# A minibinder against BLOC-1 subunit 7

The target is biogenesis of lysosome-related organelles complex 1 subunit 7, from Candida/Metschnikowiaceae.

Target sequence: MSESDGDFHPIELAAHLLLLGPLDSLNENFLQLHRLQHVLLTRLKMISERLDKIESGYGEGIAGNDVAAAQQQIKAVKNKLQEAQKRLLVVEKRVGSLER

Starting binder sequence: SKENVKELMKETKELIRLANEALKNLKKIEKVIEKIEKAKDKKEKKKLKKKLEKRMKEAVEQGEDIEDAVEALEEAVKAL

This is the structural model for those sequences.
């Protein structure tokens, strides 16, 4: 299988569902959130790179300042998503402890 | 254009709002877990676990909303 860059494989997902017992919905949610976090950070990185090139073309001016402000906001979103990821890992560990 | 840059700013602002809401819900999830850890009554633990499941579903929905907002942001950047 040439699709090994972080996408879910149907067999892997099916195995997780079959093995997890009565809290399948929570574990599925954790998997979905981790996948979403990874994809979102990658897409935001790509957007930031495109804006860097566009900002160079606009130069200094009202439009260029607004593009620079958008980049700062995207950076803030990336930081917030990274914080969310750290909190999600802690939540996942604590939920696992509740099952014991 | 000026309209395209305005749309870019609008989309980044919405994305920040959605990210803040997701973090707020995660903090509430942490509090629910704390209550479950301290609860001594089995009936209360069951009620709190239901609340946890509901909030986790909300967290997934928030992630999907953020994904939609990122898509809108990508389109706004392409329009520049």
């Amino acid at each position: 299988m040439s699709e090994s860059d972080g996408d879910f494989h149907p067999i892997e997902l099916a195995a997780h569902l079959l093995l997890l017992g009565p809290l399948d919905s929570l574990n599925e949610n954790f998997l979905q959130l981790h996948r979403l976090q990874h994809v979102l950070l990658t897409r935001l990185k790509m957007i930031s790179e495109r804006l860097d090139k566009i900002e160079s073309g606009y130069g200094e001016g009202i439009a260029g300042n607004d593009v620079a402000a958008a980049q700062q906001q995207i950076k803030a979103v990336k930081n917030k998503l990274q914080e969310a990821q750290k909190r999600l890992l802690v939540v996942e560990k604590r939920v696992g402890s509740l099952e014991r | 254009s000026k309209e395209n840059v305005k749309e870019l700013m609008k989309e980044t602002k919405e994305l920040i709002r959605l990210a803040n809401e997701a973090l707020k819900n995660l903090k509430k999830i942490e509090k629910v877990i704390e209550k479950i850890e301290k609860a001594k009554d089995k009936k209360e633990k069951k009620k709190l676990k239901k609340k946890l499941e509901k909030r986790m579903k909300e967290a997934v929905e928030q992630g999907e909303d953020i994904e939609d907002a990122v898509e809108a942001l990508e389109e706004a950047v392409k329009a520049l």

All structures and outcomes below are a model's predictions, plausible but untested by experiment.

## Hydrophobic contacts and the Arg43 patch

The first trial makes the replacement L73A in the binder's second helix, and predicted binding is reduced. Leu73 rests against target Ile47 and Ile74, whereas the alanine variant has no reliable placement. A methyl group is probably too short to reach both isoleucines. The starting design remains the template, the running best on which each trial is built and against which it is judged.

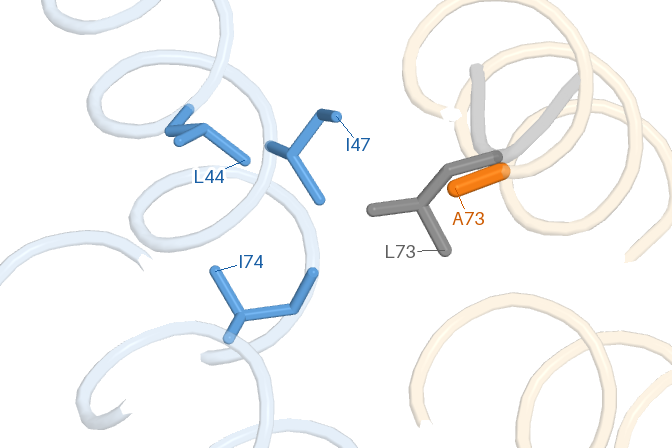
L73A with target Leu44, Ile47 and Ile74, showing the old side chain in gray, the new one in orange and the target's residues in blue. These views use one predicted model apiece and draw its polar contacts as dashes; some don't hold up in repeat predictions, and the text doesn't count them.

T12H+E74Q changes one residue in each helix and reduces predicted binding. Binder Thr12 lies against target Gln73, while Glu74 forms a salt bridge with target Arg43 and touches Ile47. The variant's position is uncertain, and either histidine's bulk or the lost charge could be responsible.

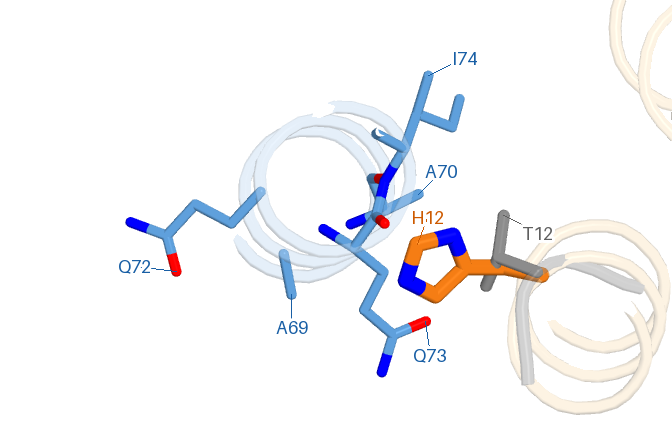
T12H overlaid on the template's pose, near target Ala70, Gln73 and Ile74.

With I33A, in the first helix, predicted binding is reduced. Ile33 meets target Val91, Arg94 and Val95, but the model cannot settle the alanine variant on the target. Alanine may leave too little side chain to support this end of the interface.

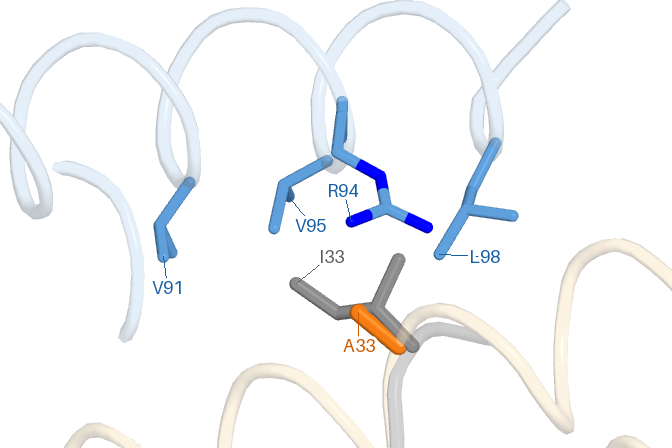
I33A overlaid on the template's pose, beside target Val91, Arg94 and Val95.

L23A, midway along the first helix, improves predicted binding and is carried forward. Leu23 presses against target Lys80, Glu83 and Ala84, while alanine only grazes Lys80. Elsewhere, binder Leu26 gains contact with target Arg87, and binder Ser1 gains a backbone hydrogen bond to target Tyr58. Removing a bulky nonpolar group from largely charged surroundings may let the helix sit better.

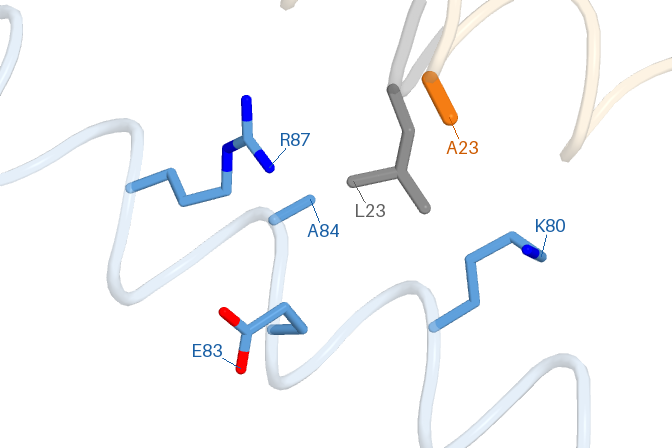
L23A with target Lys80, Glu83, Ala84 and Arg87.

E67M+E74Y, in the second helix, greatly reduces predicted binding. Both glutamates form salt bridges with target Arg43, and the variant has no dependable bound arrangement. Leaving the arginine without either polar partner is a plausible cause, though tyrosine's size could also matter.

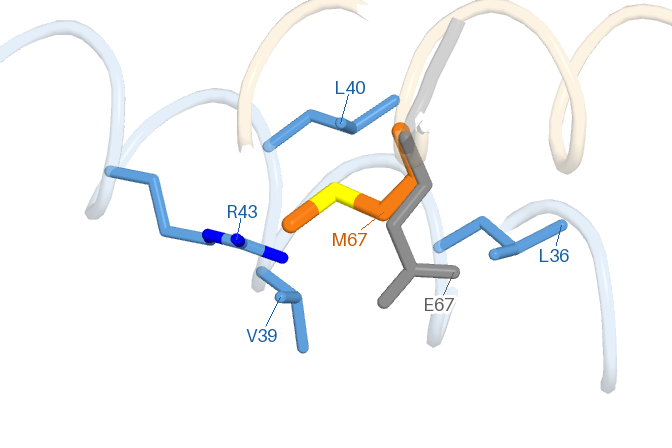
E67M superimposed on the template's pose, near target Leu36, Leu40 and Arg43.

## Along the helical faces

The first-helix pair T12V+A19V improves predicted binding, and both replacements enter the template. Val12 keeps threonine's contact with target Gln73 and adds Ile74. Ala19 only skims target Val77 and Lys80, whereas Val19 sits against Lys80 and Leu81. Binder Leu8 loses contact with target Val67. Each valine reaches a hydrophobic residue, which may explain the gain, but their contributions cannot be separated.

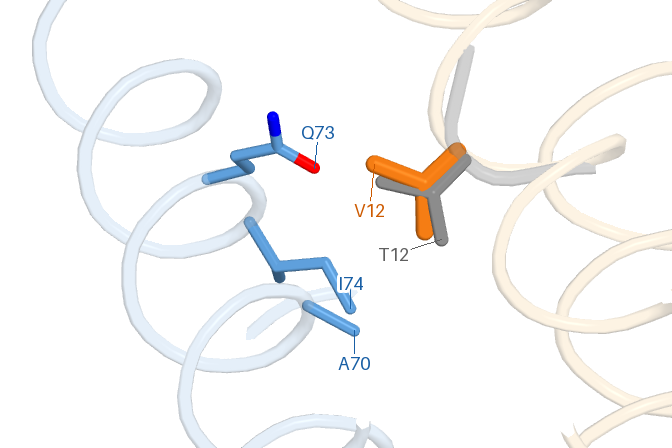
T12V beside target Ala70, Gln73 and Ile74.

G63M, in the second helix, leaves predicted binding essentially unchanged. Glycine hardly reaches target Leu36 and Leu40, while methionine lies against Leu33, Leu36 and Leu81. The contacts do not explain why this extra packing brings no benefit. The template keeps Gly63.

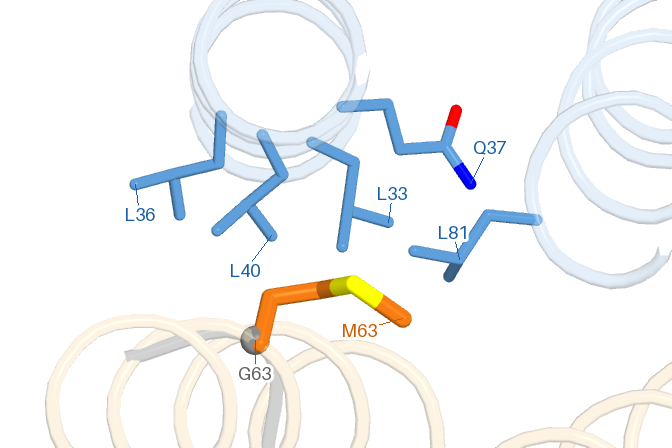
G63M among target Leu33, Leu36, Leu40 and Leu81.

After V32I, in the first helix, predicted binding is about the same. Neither side chain makes lasting contact with the target, which probably explains the tolerance, although binder Glu37 gains a contact with target Leu98. Val32 stays.

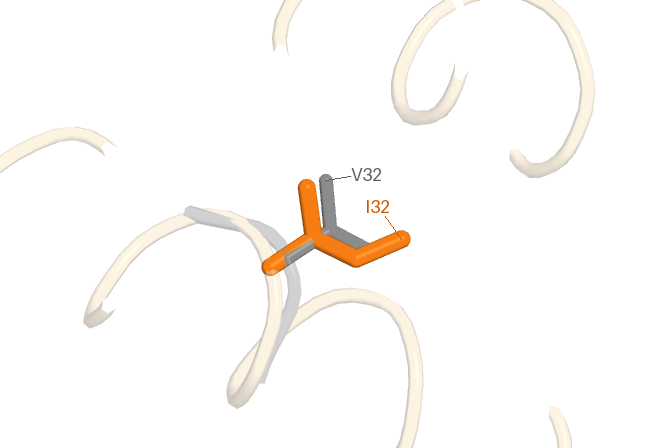
V32I, with no target residue near enough to be drawn.

E37W+K57L, with one replacement in each helix, sharply reduces predicted binding. Trp37 leans on target Ser97 and Leu98 but gives up glutamate's salt bridge with Arg94. Binder residue 57 merely brushes target Asn29 as either lysine or leucine. The lost charge pair is the likelier cause, though the trial does not isolate it.

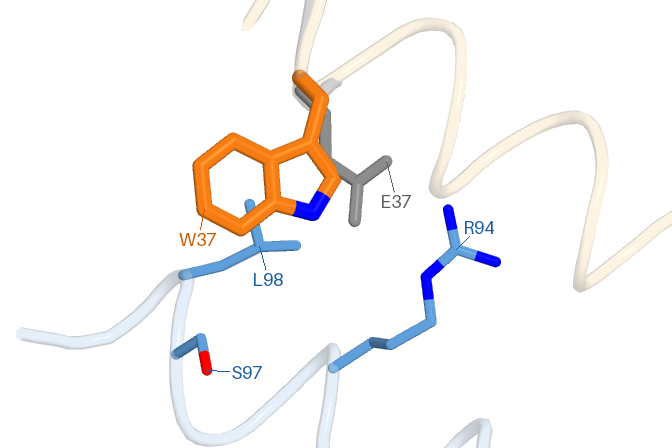
E37W with target Arg94, Ser97 and Leu98.

When L8S is made early in the first helix, predicted binding is greatly reduced. Leu8 covers target Ala70, and the serine variant cannot be placed with confidence. A small polar side chain presumably leaves this nonpolar surface poorly covered.

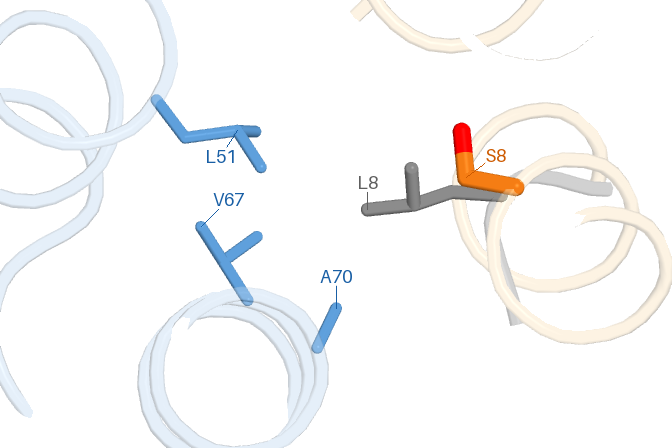
L8S overlaid on the template's pose, near target Leu51, Val67 and Ala70.

## Around the target's arginines

I33V shortens a first-helix side chain by one carbon, and predicted binding is improved. Valine keeps the contact with target Arg94 and gives up Val91 and Val95. Binder Glu37 now reaches target Leu98 and binder Met56 reaches target Leu33, while the hydrogen bond from binder Ser1 to target Tyr58 disappears. Given the alanine result, an intermediate size may preserve support while letting other residues settle closer. Val33 joins the template.

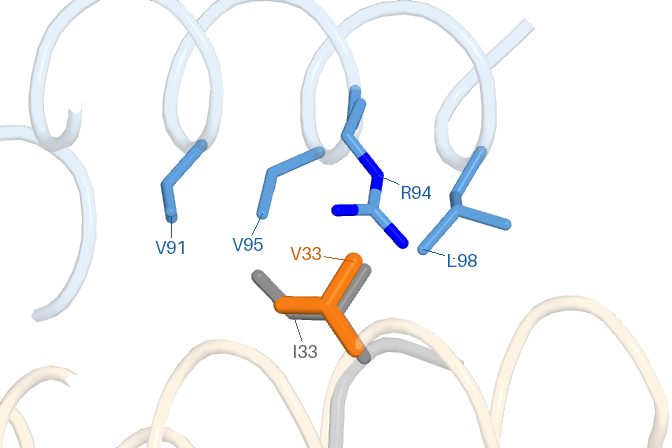
I33V beside target Val91, Arg94, Val95 and Leu98.

L26V, two turns earlier, reduces predicted binding. Leucine touches target Ala84 and Arg87, whereas valine touches Arg87 and Leu88. New contacts from binder Ile16 to target Val77 and from binder Glu30 to target Arg87 do not compensate. Leucine's reach toward Ala84, or its stronger helix preference, may matter here.

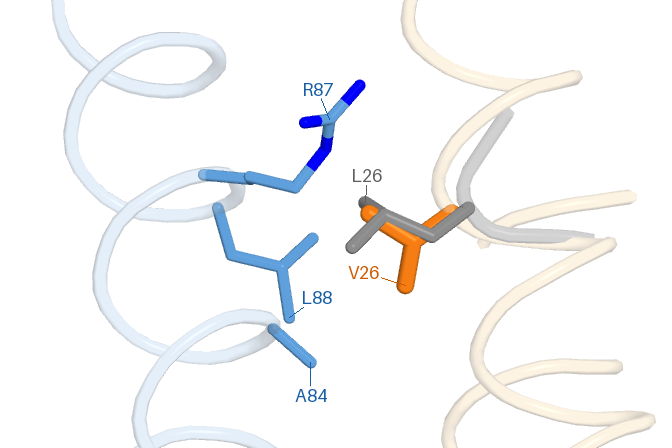
L26V with target Ala84, Arg87 and Leu88.

With V33W+V70D, spanning both helices, predicted binding is strongly reduced. Binder Val33 rests on target Arg94, and Val70 nestles among target Leu40, Arg43 and Leu44. The model finds no convincing arrangement for the variant. Burying aspartate beside leucines is likely costly, and tryptophan may crowd its site, so either could account for the loss.

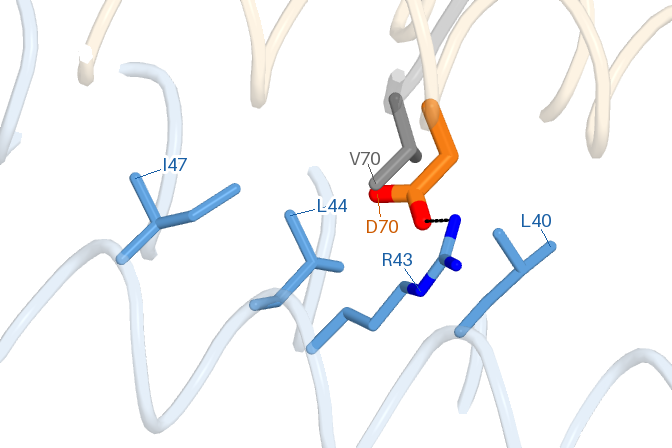
V70D among target Leu40, Arg43, Leu44 and Ile47.

E30Q+E53M neutralizes a glutamate in each helix and reduces predicted binding. At binder position 30, the salt bridge with target Arg87 becomes a hydrogen bond, with packing against Arg87 and Val91. Glu53 only grazes target Ser25, Leu26 and Asn29, while Met53 lies on Pro22 and Leu26. Binder Lys27 also gains contact with target Arg87, and binder Glu34 pairs with target Arg94. Losing the Arg87 salt bridge may outweigh these gains, but neither replacement is tested alone.

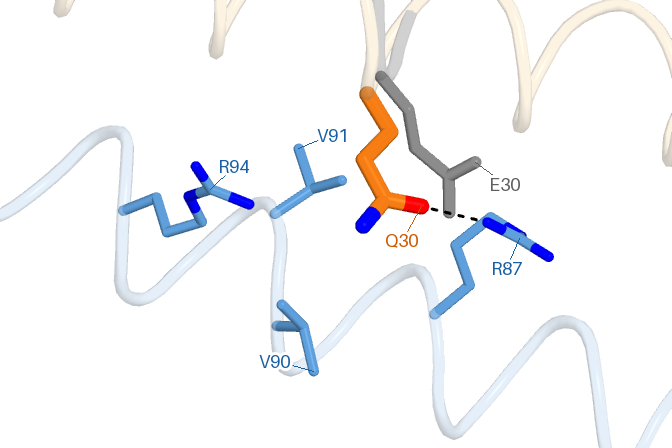
E30Q near target Arg87, Val90, Val91 and Arg94.

E67S, in the second helix, leaves predicted binding roughly unchanged. Glutamate's salt bridge with target Arg43 and contact with Leu40 give way to a hydrogen bond from serine to Arg43. That may suffice because binder Glu74 can still supply the opposing charge. The template retains Glu67.

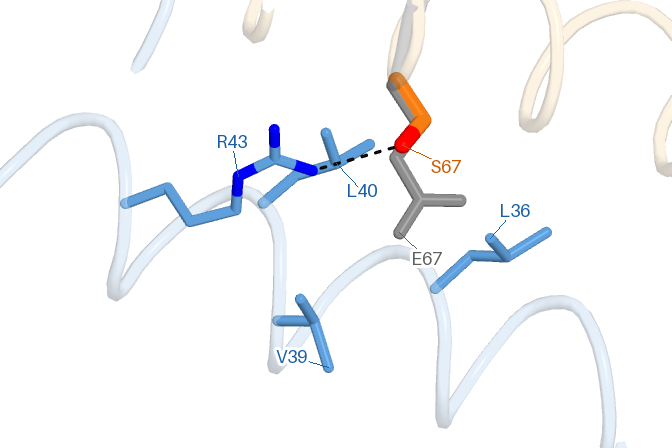
E67S beside target Leu36, Val39, Leu40 and Arg43.

## Mixed polar and nonpolar surfaces

The second-helix replacement V60L reduces predicted binding. Valine fits against target Asn29, Gln32 and Leu33, and leucine keeps only the latter two. The compact side chain seems to match this surface better.

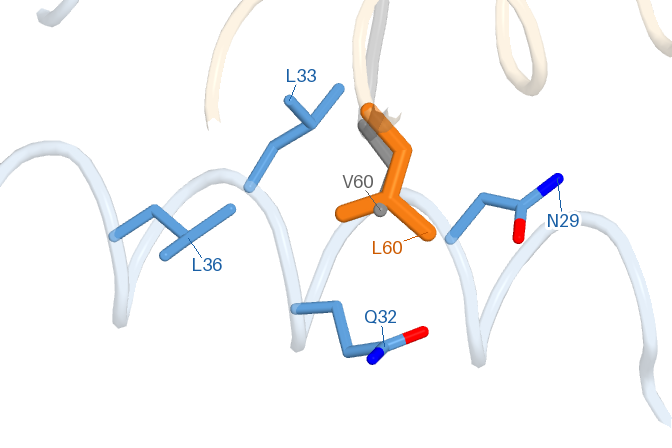
V60L with target Asn29, Gln32, Leu33 and Leu36.

With I16V, in the first helix, predicted binding is improved, and the variant becomes the template. Ile16 presses on target Gln73, while valine only lightly touches Gln73 and Val77. Binder Leu8 regains contact with target Val67, suggesting that less bulk here lets the start of the helix sit closer.

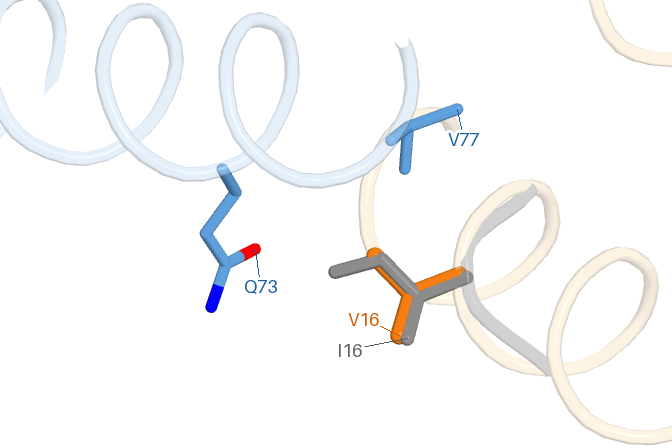
I16V beside target Gln73 and Val77.

V5E, near the binder's N-terminus, reduces predicted binding. Valine contacts target Tyr58, Asp66 and Val67. Glutamate keeps Val67 but brings its negative charge close to Asp66. Repulsion and lost packing probably outweigh a new contact between binder Met9 and target Ala69.

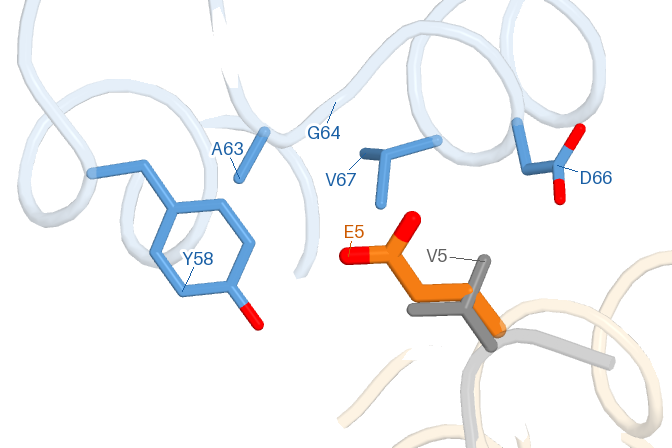
V5E near target Tyr58, Asp66 and Val67.

## The whole interface

The best design carries T12V+I16V+A19V+L23A+I33V. Its predicted binding is greatly improved over the start, and its interface is modelled with confidence.

Final binder sequence: SKENVKELMKEVKELVRLVNEAAKNLKKIEKVVEKIEKAKDKKEKKKLKKKLEKRMKEAVEQGEDIEDAVEALEEAVKAL

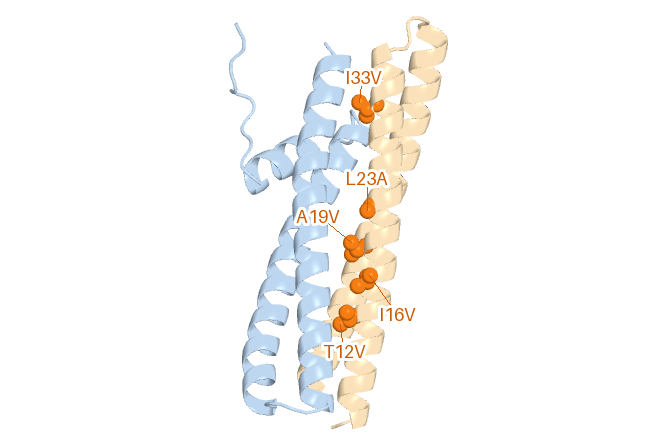
The final complex, with the target in pale blue, the binder in pale orange and the side chains that differ from the start as orange spheres.

The predictions favor a long hydrophobic face with closely matched side-chain sizes. Leucine suits binder position 8, against target Val67 and Ala70; position 26, against target Ala84 and Arg87; and position 73, against target Ile47 and Ile74. Valine suits binder positions 5, 33 and 60 and, on evidence from paired replacements only, 12, 19 and 70. Less bulk is preferred where the binder faces polar residues, with valine at 16 and alanine at 23.

The predictions also favor keeping acidic partners for the target's arginines: binder Glu30 for Arg87, Glu37 for Arg94 and Glu74 for Arg43, although each is changed only alongside another residue. Serine is tolerated at binder position 67.

The changes to avoid, according to the model, are shrinking the three leucines, going down to alanine at 33, and placing a negative charge beside target Asp66 or, probably, among target Leu40 and Leu44. Extra hydrophobic bulk is not enough by itself, as it brings no predicted gain at binder positions 32 and 63 and a loss at 60.